Side-chain replacements in a minibinder against ribosomal-protein-alanine N-acetyltransferase

The target is ribosomal-protein-alanine N-acetyltransferase from Chloroflexota.

Target sequence: MMHYIIRPMEHKDIPQVVQIDREAFPGEWVFRSQSAYERDLENPSIRNIVACTKKEGRESGERAVQLPWFKRLFGHERQLNPSEYIVGFSGFWIMMREAHLIAIGVRNGYRRLGIGEGLLIATIELAQEVNANVVTLEVRASNVIAQALYKKYGFQVVGRRPRYYSSDGEDAIIMSTDNITSMPFQASFQQLRKVHAQRHSELLLQIH

Starting binder sequence: MTLEESVEKALRFLGGPAGELAIEILREGKTEEEVDKFLEENPADKLFDDPDDQDTYFLAAHAFRYYFKLKREEAAQ

Folding the sequences together gives this model.
């Protein structure tokens, strides 16, 4: 079982998020620049979260190099925090009462560990906290694995956009939840969330 | 605030040339069919070289889908 937490994205996370964006969305996906993510953190209509792993001690398998010129230049050694290795992210744009899921990305080598599902759960929880009634997304018609995950969490197909993906002309499937504040949705969601938490008992969600 | 005013505020917050184009489209009063045709004929990479502008264009397209969804719901009542 992998030990990770989910928390709001911070400026320090952005270099690693850009790396994951490139890995997770190759081809026609045009990834967002570092400056775009920096502007997004100041945009109250965009909410970004990260999944980060905690590594034991201060050291990963790759040695941190502390350069003498860095100390001389800044006067104090900046404390590295090696326990904050970003393994996934997600974000949505809130407009009125609808949260549009922009992306869920998980770092190569960390897939199939429940991180993508954890990010989806946290996305839905955050959408509820900011008073969205519905979560909506586009997904490739061929991406049946992602569609199955979304269907598990109460998304339904509500439309199709022909030839949406320009590189290969693939259709997008538009999927949307029912009202996420409704009692039927909440009952199902809370049960799914509980099952996921039991399988991944060290997942922590910090949304504020 | 009217629905149109709320959508325009959201589009203005996106900013850039894609946000400005979207505001122009909204103000022209195009029908859902006209907007859908425009989006189909004008994929993001045809209109914008900058990836951030392409991303903004995708978000603006979502705003229009939500706008027309609400317009249809309003008309059905």
């Amino acid at each position: 079982m992998m030990h990770y937490i989910i928390r709001p994205m911070e400026h320090k996370d952005i270099p690693q998020v850009v790396q994951i964006d490139r890995e997770a969305f190759p081809g026609e996906w045009v990834f967002r620049s570092q400056s775009a993510y920096e502007r997004d953190l100041e945009n109250p209509s965009i909410r970004n979260i990260v999944a980060c792993t905690k590594k034991e001690g201060r050291e990963s398998g790759e040695r941190a190099v502390q350069l003498p010129w860095f100390k001389r230049l800044f006067g104090h050694e900046r404390q590295l925090n090696p326990s904050e290795y970003i393994v996934g992210f997600s974000g949505f744009w809130i407009m009125m009462r609808e949260a549009h899921l922009i992306a869920i990305g998980v770092r190569n080598g960390y897939r199939r560990l429940g991180i993508g599902e954890g990010l989806l759960i946290a996305t839905i929880e955050l959408a509820q906290e900011v008073n969205a009634n519905v979560v909506t997304l586009e997904v490739r018609a061929s991406n049946v694995i992602a569609q199955a995950l979304y269907k598990k969490y109460g998304f339904q197909v509500v439309g199709r956009r022909p030839r949406y993906y320009s590189s290969d002309g693939e259709d997008a499937i538009i999927m949307s939840t029912d009202n996420i504040t409704s009692m039927p949705f909440q009952a199902s969601f809370q049960q799914l969330r509980k099952v996921h938490a039991q399988r991944h008992s060290e997942l922590l969600l910090q949304i504020h | 605030m009217t629905l149109e005013e709320s959508v325009e505020k959201a589009l203005r917050f996106l900013g850039g040339p894609a946000g400005e184009l979207a505001i122009e489209i909204l103000r022209e009063g195009k029908t859902e069919e006209e907007v859908d045709k425009f989006l189909e004929e004008n994929p993001a990479d045809k209109l914008f070289d900058d990836p951030d502008d392409q991303d903004t264009y995708f978000l603006a397209a979502h705003a229009f889908r939500y706008y027309f969804k609400l317009k249809r719901e309003e008309a059905a009542q």

Every structure here is predicted and every binding outcome is inferred from those predictions, with nothing measured.

1. What happens when the binder's Gln54, in helix 4, changes to Trp? Predicted binding is about the same. Gln54 only grazes the target's Val30, and Trp only grazes its Phe31, so the large ring seems to find little to cover. Although binder Phe58 also gains contact with Phe31, the starting design remains the incumbent, the best design so far.

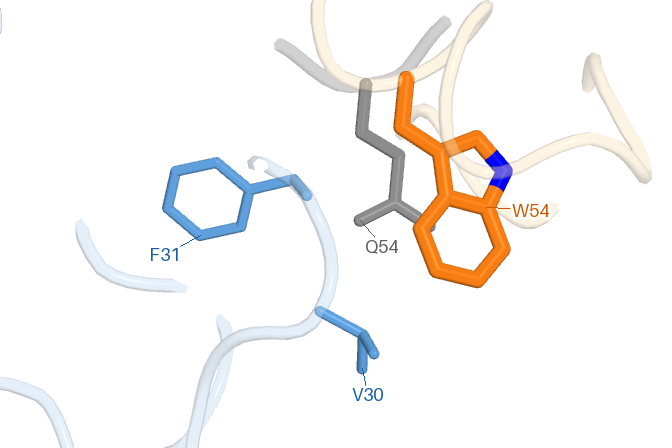
Gln54 to Trp, with the old side chain in gray, the new one in orange and target Val30 and Phe31 in blue. Dashes in these pictures mark polar contacts in a single prediction; only those that persist from model to model count as bonds in the text.

2. Does changing Ala10 to Ser in the binder's helix 1 matter? It is expected to make little difference, and Ala stays. Ala10 rests against target Met95, while Ser touches both Met95 and Trp93. The site appears to tolerate a hydroxyl on a small side chain without rewarding it.

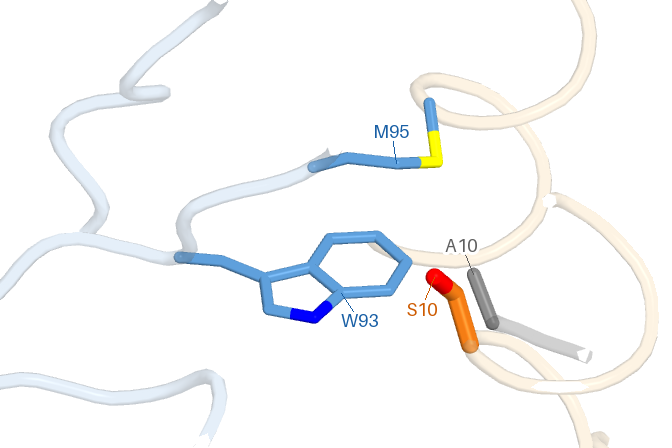
Ala10 to Ser, shown with target Trp93 and Met95.

3. How does the binder fare with Ala63 to Phe in helix 4? Predicted binding is far weaker. The Ala methyl group sits against target Trp93 and Met95, whereas the Phe variant cannot be placed reliably on the target. A likely reason is that the helix lies too close here to admit a ring.

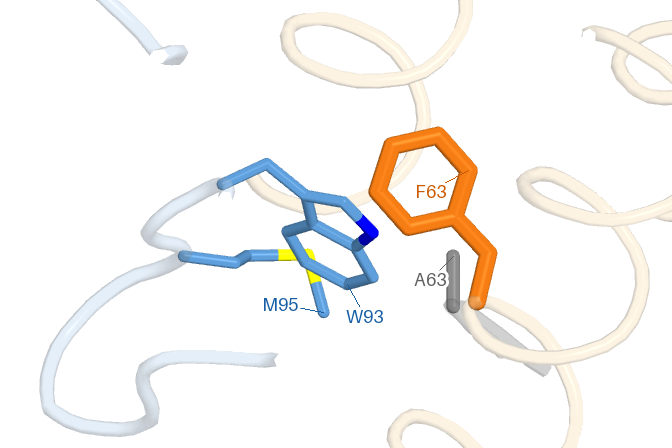
Ala63 to Phe, with target Trp93 and Met95.

4. What follows from changing Leu59 to Ser in the same helix? This variant is expected to be a much weaker binder. Leu59 lies against target Trp93, and with Ser there is no dependable model of the complex. A short polar side chain probably leaves that aromatic surface uncovered.

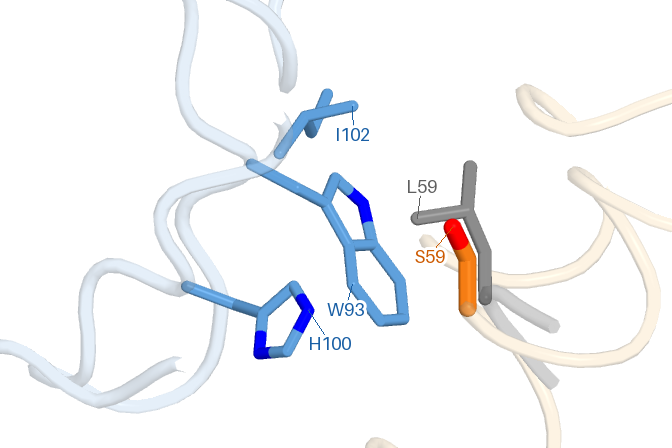
Leu59 to Ser, with target Trp93, His100 and Ile102.

5. What is the effect of Asp55 to His, also in helix 4? Predicted binding is stronger, and this variant becomes the incumbent. Asp55 touches target Arg32 and forms a salt bridge with it. His gives up the bridge, stays against Arg32 and reaches target Trp29, while binder Val7 gains contact with target Met95. Covering surface may be worth more here than pairing charges.

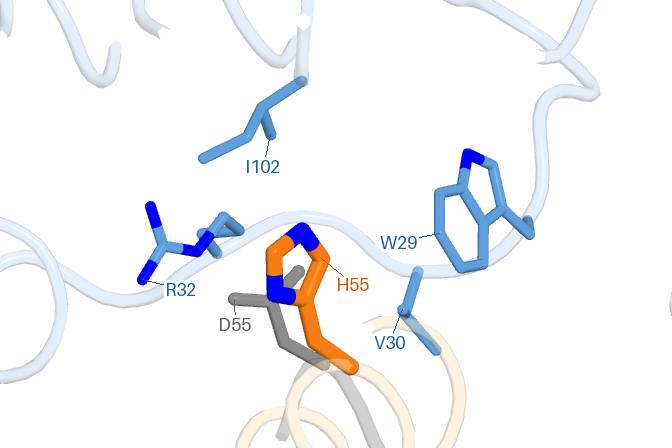
Asp55 to His, with target Trp29, Val30, Arg32 and Ile102.

6. With His55 in place, what does Leu59 to Lys do? The replacement is expected to hurt. Lys keeps the contact with target Trp93, reaches Ile102 and forms a salt bridge with Asp40, but it also brings a positive charge close to the target's Arg32. Binder Val7 and Asp52 lose touch with target Met95 and Ala36, respectively. Repulsion and the cost of partly burying a charge may outweigh the bridge.

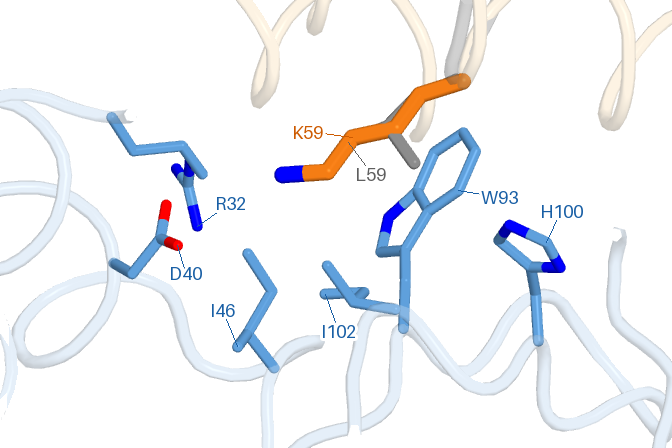
Leu59 to Lys, with target Arg32, Asp40, Trp93 and Ile102.

7. How does Tyr66 to Glu in helix 4 compare with the incumbent? Predicted binding is weaker. Tyr66 lies across target Met95, Met96 and Glu98 and hydrogen bonds to the backbone of Arg97. Glu keeps the first three neighbors but lacks the hydrogen bond, and it probably repels Glu98. Other contacts also lapse, including that of binder Ser6 with target Met96.

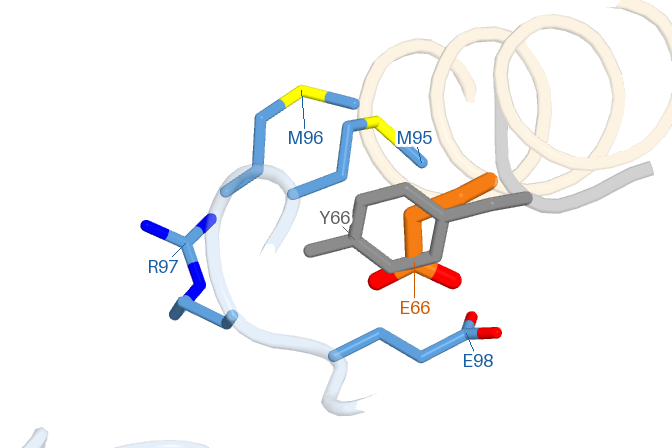
Tyr66 to Glu, with target Met95, Met96, Arg97 and Glu98.

8. What comes of changing Pro51 to Ile, early in helix 4? Predicted binding is essentially unchanged, so Pro stays. Pro51 touches target Val30, whereas Ile touches neighboring Trp29, and binder Gln54 also loses contact with Val30. This looks like an even trade along one target loop.

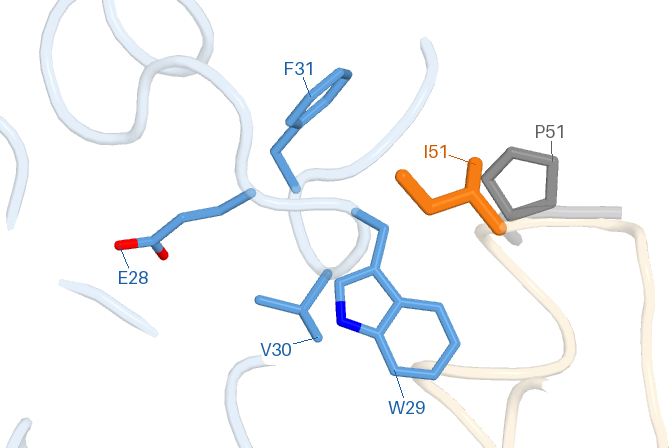
Pro51 to Ile, with target Glu28, Trp29, Val30 and Phe31.

9. What if the binder's Asp52, next along the helix, changes to Leu? The variant is expected to be a weaker binder. Asp52 hydrogen bonds to both the side chain and the backbone of target Ser33 and touches Ala36. Leu meets target Ala36 and Arg39, but its side chain cannot form hydrogen bonds. Nearby contacts rearrange, and new hydrogen bonds from binder His55 and Thr56 to target Asp40 and Arg39 apparently fail to compensate.

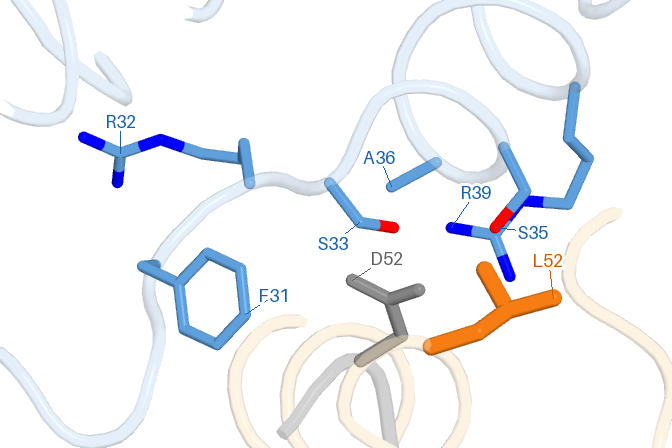
Asp52 to Leu, with target Ser33, Ala36 and Arg39.

10. Does changing the binder's His55 to Met make a difference? Predicted binding stays about level, and His is retained. His55 touches target Trp29 and Arg32, while Met touches only Arg32. Among other shifts, binder Asp45 gains a hydrogen bond to target Ser166. Since Met matches His, and His outranks Asp, the position may favor a larger, mostly neutral side chain without needing a ring.

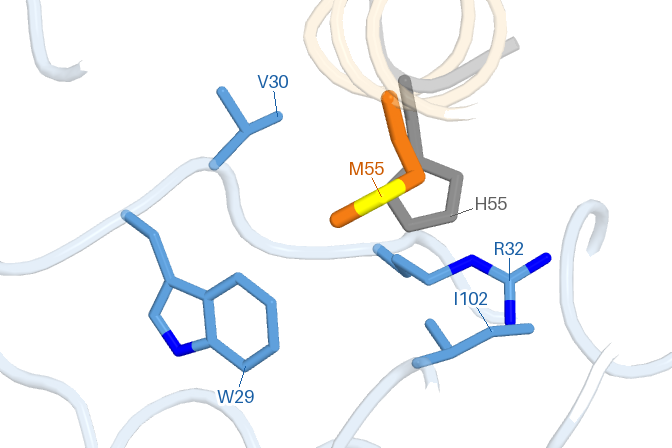
His55 to Met, with target Trp29, Val30, Arg32 and Ile102.

11. How does the binder respond to Leu59 to Phe? This replacement is expected to hurt. Phe keeps Leu's contact with target Trp93 and adds Ile102, and binder His55 gains a hydrogen bond to the backbone of target Val30. These added contacts do not explain the result, though the rigid ring may fit the space less well than Leu.

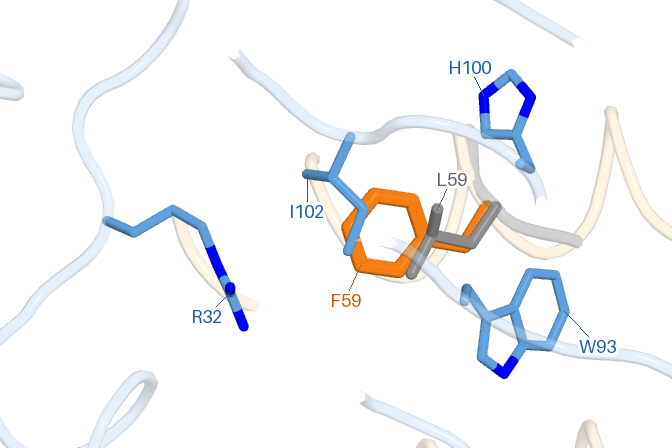
Leu59 to Phe, with target Arg32, Trp93, His100 and Ile102.

12. What does Leu14 to Trp do in helix 1? Predicted binding is weaker. Leu14 rests against target Trp93, and the new ring reaches Ile46 as well. Elsewhere some contacts form, but binder Ser6, Pro51 and Asp52 part from target Met96, Val30 and Ala36, respectively. The extra bulk may nudge the binder into a less favorable seat.

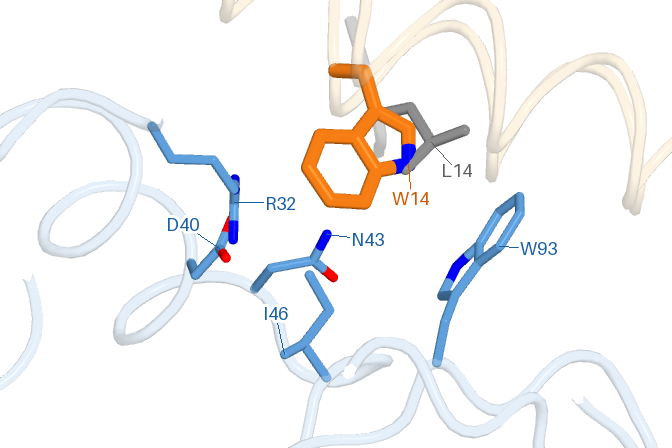
Leu14 to Trp, with target Asn43, Ile46 and Trp93.

13. What about Leu11 to Pro in the same helix? It is expected to hurt greatly. Leu11 only brushes target Trp93, yet the Pro variant yields no trustworthy bound arrangement. Proline lacks the backbone amide hydrogen that a helix uses, so the damage probably comes through the binder's own fold.

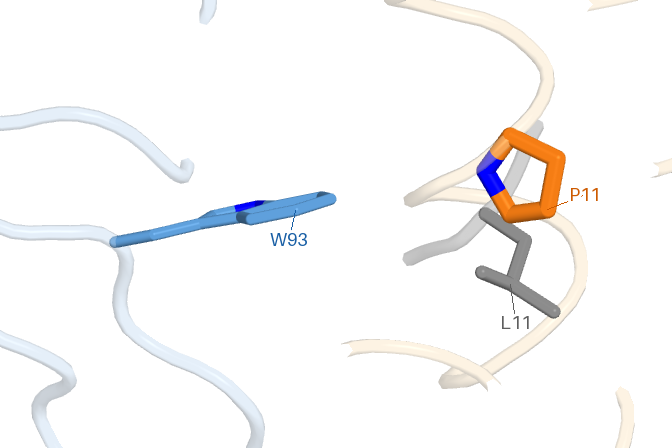
Leu11 to Pro, shown with target Trp93.

14. Where does Phe13 to Gln, also in helix 1, leave the design? The variant is expected to be a stronger binder and takes over as the incumbent. Phe13 leans on target Pro44 and hydrogen bonds through its backbone to Asn43, whereas Gln hydrogen bonds to target Ser45. Among other shifts, binder Ala10 gains contact with target Trp93. An amide may suit this largely polar loop better than a hydrophobic ring does.

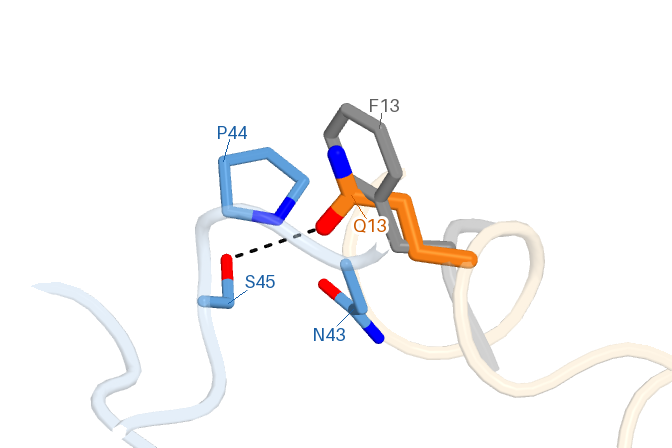
Phe13 to Gln, with target Asn43, Pro44 and Ser45.

15. With Gln13 and His55 carried forward, what does Leu39 to Trp do in helix 3? Predicted binding hardly moves, and the incumbent stands. Leu39 has only a marginal contact with target Arg161, and Trp has no consistent partner on the target. The position seems too peripheral for added size to count.

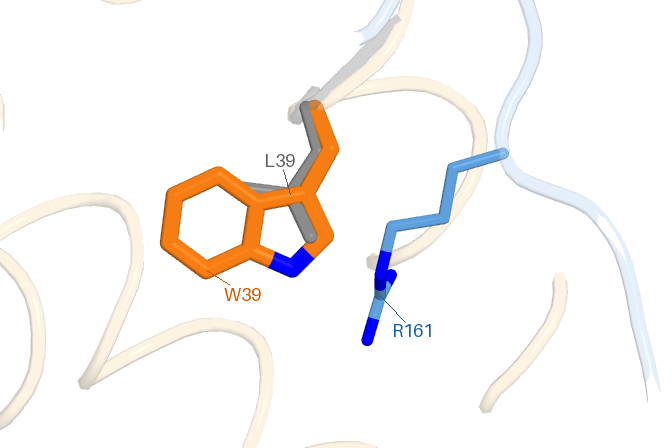
Leu39 to Trp, shown with target Arg161.

16. How does Ala63 to Leu in helix 4 turn out? Predicted binding is far weaker. Leu meets target Trp93 and Met95 just as Ala does, while binder Ala10 loses its contact with Trp93. That loss alone hardly explains so large an effect. Together with the Phe variant, it suggests a space too tight for much more than a methyl group.

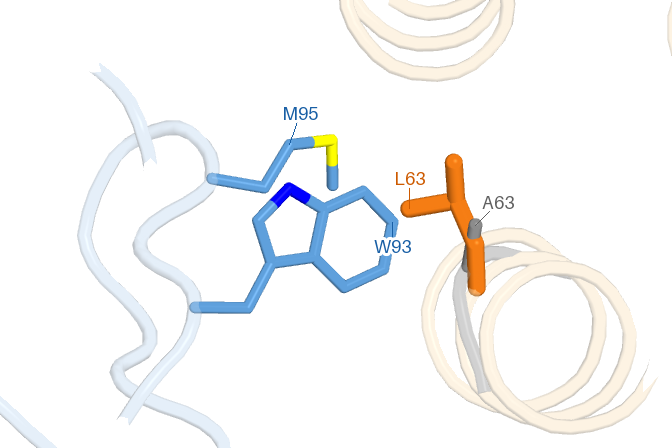
Ala63 to Leu, with target Trp93 and Met95.

17. What results from Val7 to Leu in helix 1? The replacement is expected to help, and it is kept. Val7 only skims target Met95, whereas Leu settles against Met96. Binder Tyr67 also meets Met96 as binder Ser6 leaves it, and binder Arg65 shifts from target Ile174 to Arg161. The longer side chain probably helps enclose Met96 in a hydrophobic cluster.

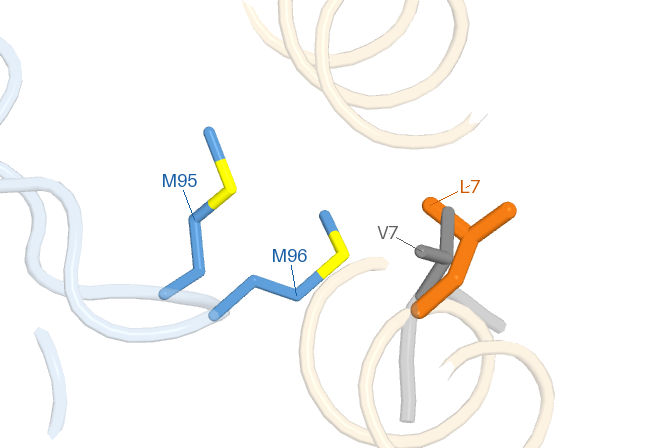
Val7 to Leu, with target Met95 and Met96.

The best design overall combines Val7 to Leu, Phe13 to Gln and Asp55 to His. Its interface is modelled with confidence, and its predicted binding is far stronger than that of the start.

Final binder sequence: MTLEESLEKALRQLGGPAGELAIEILREGKTEEEVDKFLEENPADKLFDDPDDQHTYFLAAHAFRYYFKLKREEAAQ

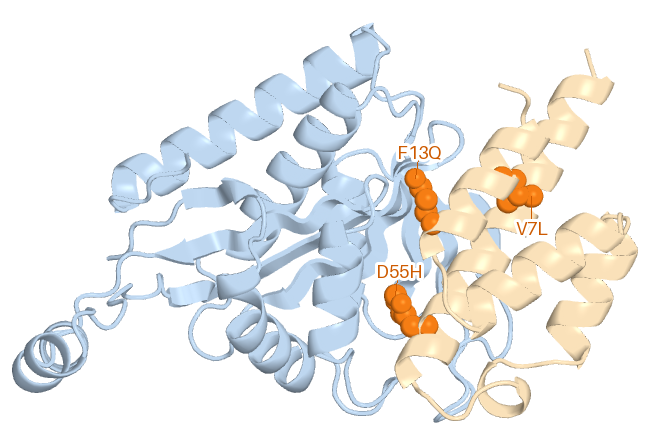
The whole final complex, with the target in pale blue, the binder in pale orange and the side chains that differ from the start as orange spheres.

The predictions favor a closely fitted hydrophobic face over target Trp93, Met95 and Met96. On the binder, this means Leu at positions 7, 14 and 59, a small residue at 10, Ala at 63 and Tyr at 66.

Around that face, they favor binder Gln13 hydrogen bonding to target Ser45, binder Asp52 hydrogen bonding to target Ser33, and His or Met at 55 against target Arg32. Binder His62 also hydrogen bonds to target Glu98 and His100, and binder Phe58 touches target Trp29 and Tyr164, though no variant tests either position.

The predictions disfavor extra bulk at binder positions 14, 59 and 63, Ser or Lys at 59, Leu at 52, an acid at 66 and proline within helix 1. Larger side chains at the edge positions 39, 51 and 54 bring no expected gain.